Side-chain replacements in a nanobody against a PepSY-like protein

The target is a putative beta-lactamase-inhibitor-like PepSY-like domain-containing protein from Rikenellaceae.

Target sequence: MVFATEGVKRNAMKKLFIFSLLLLSLSALANDGRPIGQEQLPATARQFIEKYYPNTVVTLARVEGMSIMHREYEVVLSDATRIEFRGNGEWQQVDSREPLPQGIVPREIASYVAERFPRERIVGIERDRYHYEVALESGAELQFDSRFRLTDIDD

Starting nanobody, numbered sequentially along the chain: QVQLQESGGGLVQAGGSLRLSCAASGTIFGIILMGWYRQAPGKEREFVATISSLGIRGYADSVKGRFTISRDNAKNTVYLQMNSLKPEDTAVYYCAVLLDTRGGGRAFFDYWGQGTQVTVSS

Predicted complex (target, then binder):
Amino acid sequence: MVFATEGVKRNAMKKLFIFSLLLLSLSALANDGRPIGQEQLPATARQFIEKYYPNTVVTLARVEGMSIMHREYEVVLSDATRIEFRGNGEWQQVDSREPLPQGIVPREIASYVAERFPRERIVGIERDRYHYEVALESGAELQFDSRFRLTDIDD
Amino acid sequence: QVQLQESGGGLVQAGGSLRLSCAASGTIFGIILMGWYRQAPGKEREFVATISSLGIRGYADSVKGRFTISRDNAKNTVYLQMNSLKPEDTAVYYCAVLLDTRGGGRAFFDYWGQGTQVTVSS
């Protein structure tokens, strides 16, 4: 009773309140996402899913962006994993109900988390040109710079 | 906001069948995935089955061929038909939905039911 109910609800609600209240994400939206078939995803994105999530199916894929140069793709897998891909098919964000497969998180970041938070597993990662952000099962969020050095902890 | 109510759990002998139901109410607009997880005592929660808003289904390997997920859109209800039950299927079964809030970042909402007990006796 205590373990499953608390962990699941707190993680989902915390992620939503922290990120969905940031006005920057709302101001960045250009269009509503348009549904597409998985065959319309970039080859790099399809290869990522096949490599790291071979036992899932794509249940939703959407394309966003006003131009080819700013195109983004959102994917939802049957295990409720959510992936955002850039227009070139490189992943930008991965969130899951389960720990992320090995190989998605940079080795330096994974090693830091394993050493500093040995009872935690990484369930989310987001990257851009300047930093990485990882989400742990507890709901803690760690930010790293582009050289994989820790810059912030929000727990 | 979505409220979930599971039903259909109970005690059954190995080899038997049960049908779980999960009725969703409230703001069901934006639900993109509905499904079932289970947790046995002392174990981590594990994925069982999902069905998307487009009718695409996924199953855990341990239940493929024995469990079938389906939905009734008119009743906003998802079902899990569990056949050929084994003692290792004993767990609390939780209904879960994923809501798309159309935000950037990590803006998806998970909603969970209170769970229904399934006990399979040998």

All structures and binding outcomes here are computational predictions, not measurements.

The first trial gives the nanobody valine in place of Leu33 and histidine in place of Arg106, and scores far below the starting design, the initial reference. Leu33 in CDR1 rests against target Thr59 and Ala80, while Arg106 in CDR3 touches target Phe19 and forms a salt bridge with Glu126. The variant has no reliable pose, and either shorter side chain could be responsible.

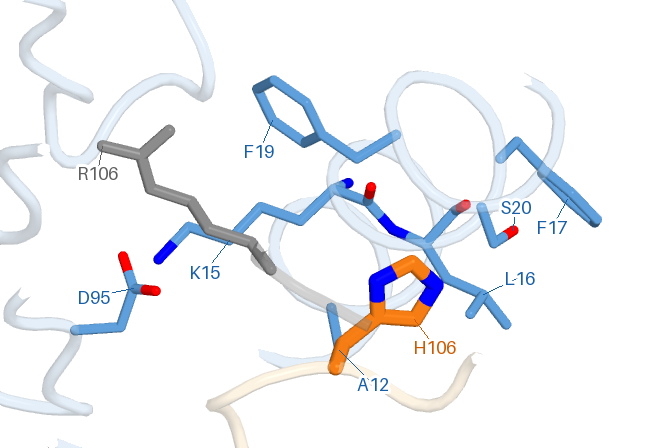
Histidine (orange) in place of Arg106 (gray), overlaid on the earlier pose, with target residues including Leu16 and Phe19 in blue. Dashes in these pictures mark polar contacts in a single prediction; the text follows the consensus of the predictions, so the two can differ.

With serine in place of Gly103 and arginine in place of Phe109, both in CDR3, the design ranks higher and becomes the reference. Neither new residue holds a steady contact, and Phe109's packing against target Met13 and Leu16 disappears. The nanobody shifts, however, bringing its framework Phe47 onto target Ser78 and Asp79 and hydrogen-bonding its Val97 backbone to target Arg97. This repositioning may explain the gain.

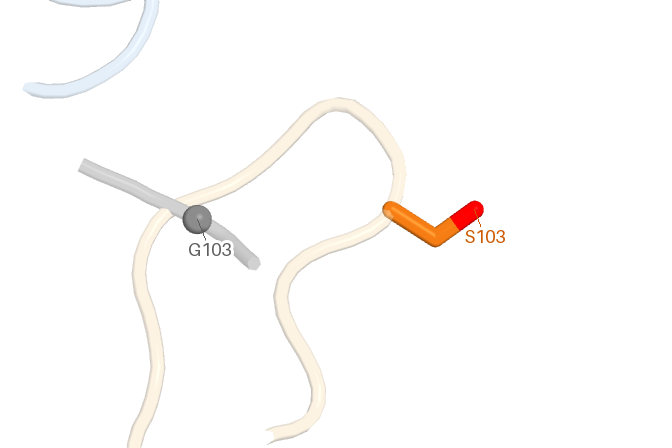
Serine in place of Gly103, with the old binder overlaid on the new pose and no target residue close enough to draw.

Arginine in place of Thr101, with serine in place of Gly104, is predicted to bind more weakly. Neither original CDR3 residue engages the target steadily, nor does Ser104. Arg101 gains a salt bridge with target Glu84, and the shifted pose separates binder Arg102 from the like-charged target Arg62. These apparently helpful changes leave the decline unexplained.

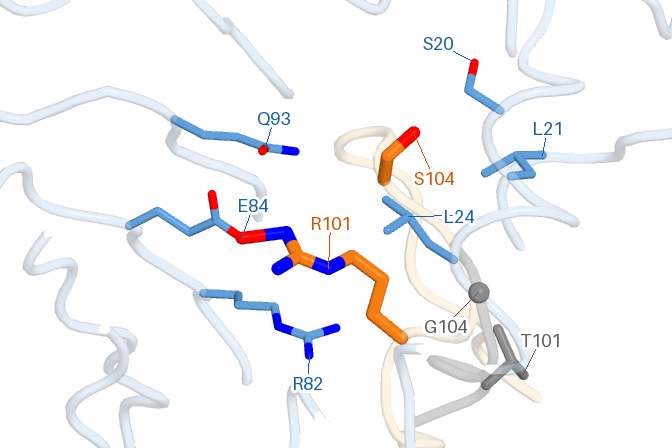
Arginine in place of Thr101 and serine in place of Gly104 near target Arg82, Glu84 and Gln93, with the old binder overlaid on the new pose.

Phenylalanine in place of both Leu33 and CDR2's Ser52 ranks far worse, yielding no dependable pose. Both original side chains meet target Thr59, where two aromatic rings may be too bulky.

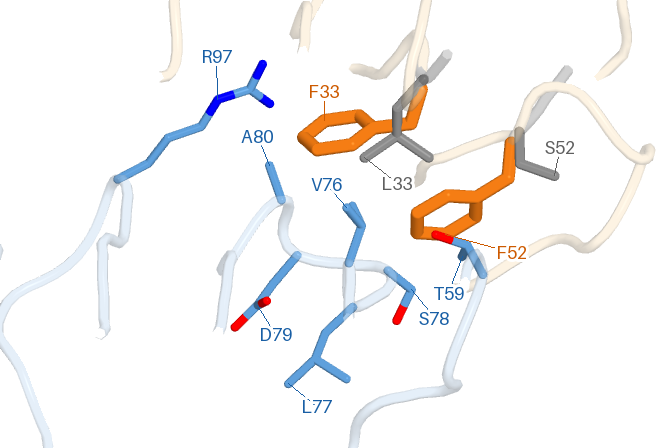
Phenylalanine in place of Leu33 and Ser52, overlaid on the earlier pose near target Thr59 and Ala80.

Leucine in place of Phe108 is markedly inferior by the score. The CDR3 ring spans target Glu74, Val76 and Arg82, whereas leucine reaches only Arg82. As the pose moves, binder Tyr37 gains a hydrogen bond to target Arg97, but Phe47 leaves target Asp79, and binder Leu98 and Asp110 both lose target Arg82. The broad ring seems to support the surrounding contacts.

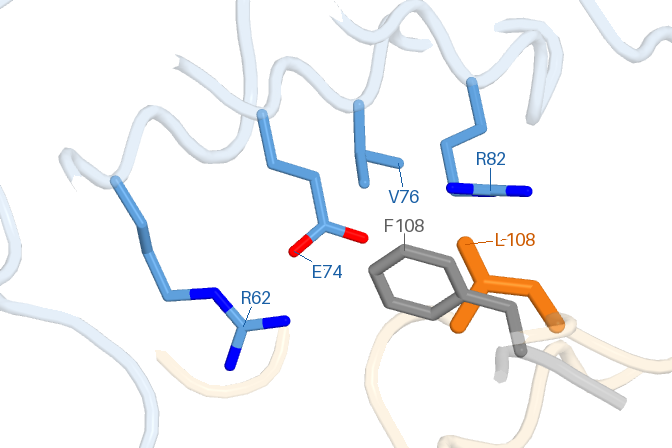
Leucine in place of Phe108 beside target Glu74, Val76 and Arg82.

A variant with tyrosine in place of Leu33 and glycine in place of Asp100 scores far below the reference and cannot be placed with confidence. It puts a large ring where leucine meets target Thr59 and Ala80, and removes the CDR3 carboxylate paired with target Arg62. Crowding and the lost salt bridge are both plausible causes.

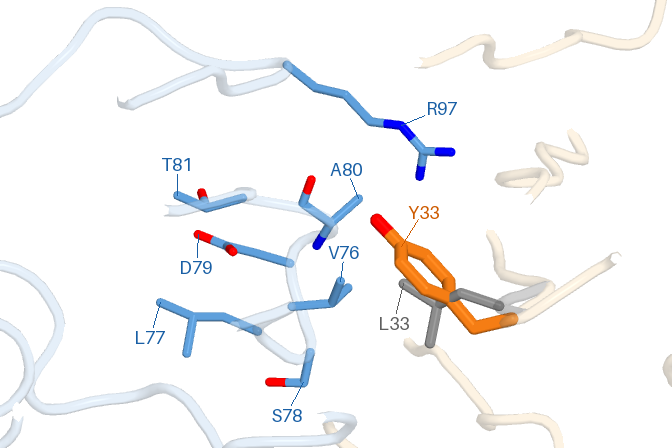
Tyrosine in place of Leu33, overlaid on the earlier pose near target Val76 and Ala80.

Leucine in place of Ile56, together with aspartate in place of Gly105, ranks lower. Ile56 in CDR2 packs against target Thr59, but leucine only grazes Val58 and Thr59; position 105 has no steady partner in either form. Binder Phe47 also slips off target Ser78 and Asp79, suggesting a looser fit along that loop.

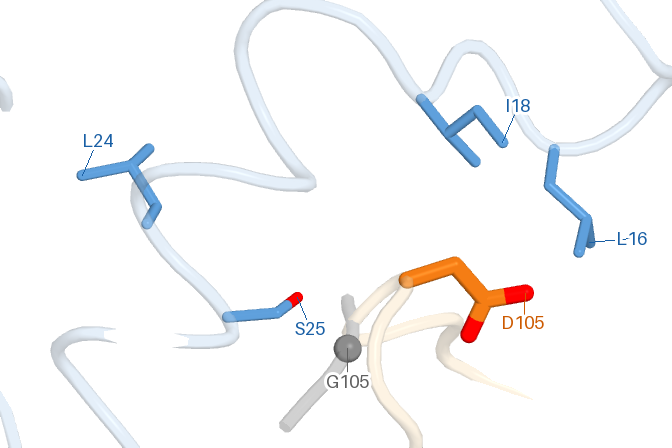
Aspartate in place of Gly105 near target Leu16, Ile18 and Leu24.

Threonine in place of Ile56, tried alone, is also predicted to bind more weakly. It still touches target Thr59, and binder Arg45 gains a salt bridge with target Glu98. Yet Phe47 loses target Asp79, and binder Thr50 loses its hydrogen bond to the target's Ser78 backbone. Isoleucine's particular hydrophobic shape may help seat this region.

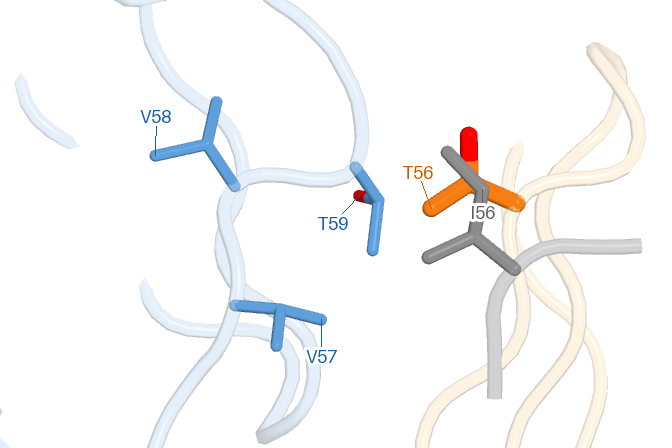
Threonine in place of Ile56 beside target Val57, Val58 and Thr59.

Phenylalanine in place of Arg106 scores above the reference and is carried forward. The arginine, by now paired with target Glu84, gives way to a ring lying across target Glu74, Arg82, Ile83, Glu84 and Gln93. The pose shifts, costing Thr50 its hydrogen bond and Phe108 its contact with target Glu74. Broad packing apparently outweighs the salt bridge, since even charged side chains offer a ring nonpolar carbon to rest on.

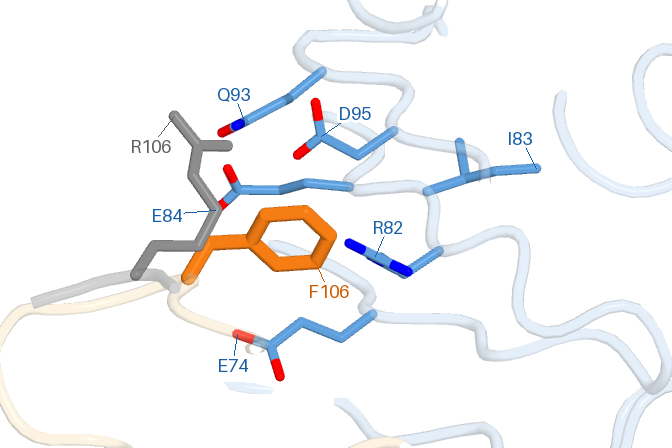
Phenylalanine in place of Arg106 near target Glu74, Arg82, Ile83, Glu84 and Gln93, with the old binder overlaid on the new pose.

Leucine in place of Phe29 leaves the ranking essentially unchanged and is not retained. Neither side chain at this CDR1 position has a lasting target contact, consistent with the neutral result.

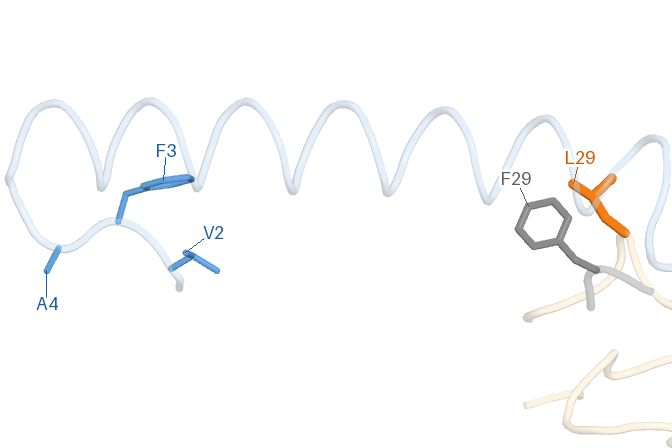
Leucine in place of Phe29 near target Val2, Phe3 and Ala4.

Glutamate in place of Leu54, with serine in place of Tyr59, is superior by the score, giving a new reference. Neither CDR2 position touches the target steadily before or after, but binder Thr50 regains its hydrogen bond to the target's Ser78 backbone. The benefit is probably indirect and cannot be assigned to either replacement alone.

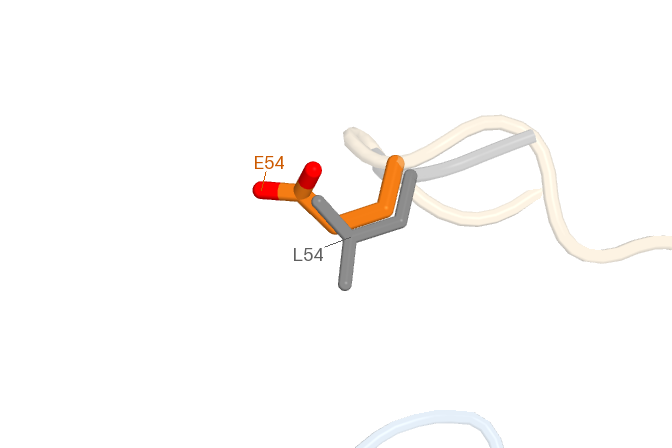
Glutamate in place of Leu54, with no target residue close enough to draw.

Lysine in place of Arg57, combined with threonine in place of Asp110, ranks far lower, with no trustworthy pose. Arg57 in CDR2 merely brushes target Val57, whereas Asp110 in CDR3 forms salt bridges with target Arg82 and Arg97. Losing that negative charge is the likelier cause, although it is not tested separately.

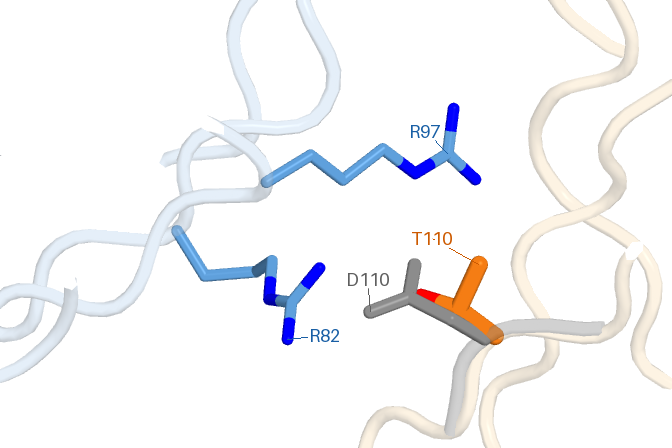
Threonine in place of Asp110, overlaid on the earlier pose beside target Arg82 and Arg97.

Isoleucine in place of both Ser52 and Leu98 is predicted to bind far more weakly, and its placement is uncertain. Ser52 lies against target Thr59, and Leu98 in CDR3 against target Arg82. Added bulk at the former, or branching nearer the backbone at the latter, could spoil the fit.

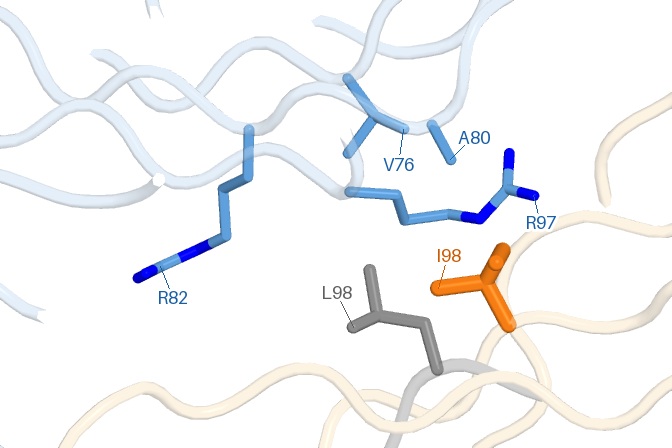
Isoleucine in place of Leu98 near target Val76, Ala80, Arg82 and Arg97.

Tyrosine in place of both Phe29 and Gly58 scores far below the reference and produces no convincing pose. Phe29 has no steady partner and has already tolerated leucine, while Gly58 in CDR2 just reaches target Ser78. Crowding at position 58 is therefore the more plausible explanation.

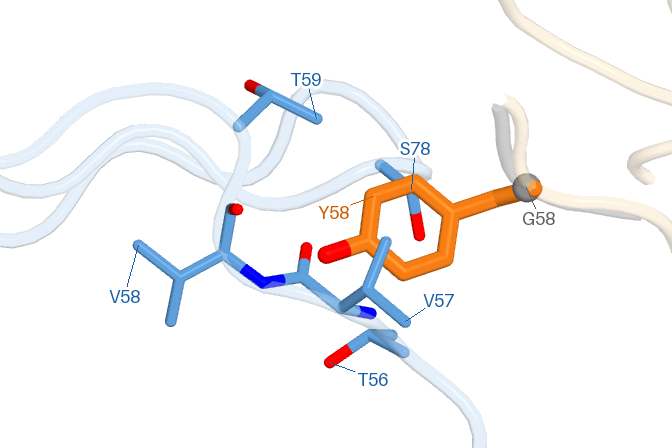
Tyrosine in place of Gly58, overlaid on the earlier pose near target Thr59 and Ser78.

Isoleucine in place of Phe108 ranks far worse. It keeps target Arg82 and reaches Glu74 but, like leucine, loses Val76. In the shifted pose, binder Ile32 and Phe106 gain target Leu60 and Glu64, respectively. Meanwhile Leu33 leaves target Thr59, Phe47 leaves target Ser78, and Tyr37 loses a hydrogen bond to the target's Asp79 backbone. Both aliphatic replacements thus suggest that the aromatic ring matters.

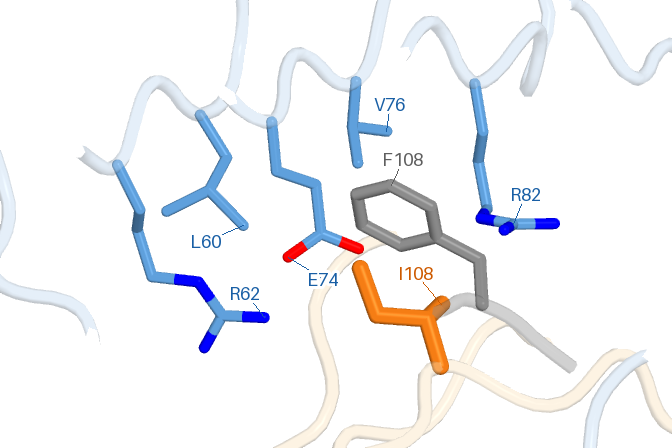
Isoleucine in place of Phe108 near target Glu74, Val76 and Arg82, with the old binder overlaid on the new pose.

The best design carries Glu54, Ser59, Ser103, Phe106 and Arg109. It ranks far above the starting nanobody and has a confidently predicted interface.

Final sequence: QVQLQESGGGLVQAGGSLRLSCAASGTIFGIILMGWYRQAPGKEREFVATISSEGIRGSADSVKGRFTISRDNAKNTVYLQMNSLKPEDTAVYYCAVLLDTRSGGFAFRDYWGQGTQVTVSS

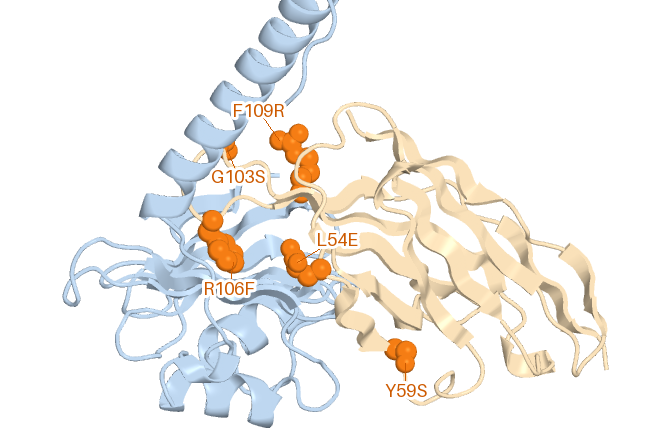
The final complex, with the target pale blue, the binder pale orange and the changed side chains as orange spheres.

The predictions favor a binder that covers the target's strands around Val76, Arg82 and Glu84 with aromatic rings at positions 106 and 108, the best-supported preferences here. Paired replacements suggest, less firmly, keeping Asp100 against target Arg62, Asp110 against target Arg82 and Arg97, and Leu98 against Arg82. Around target Thr59, the favored arrangement is a medium-sized hydrophobic Leu33, a small Ser52 and Ile56. Binder Tyr37, Phe47 and Thr50 hold the target's Ser78–Asp79 loop, where lost contacts often accompany lower rankings. The modelled results argue against aliphatic residues at 108, added bulk at 33, 52 or 58, removing either of these aspartates, and assuming that a new salt bridge ensures improvement.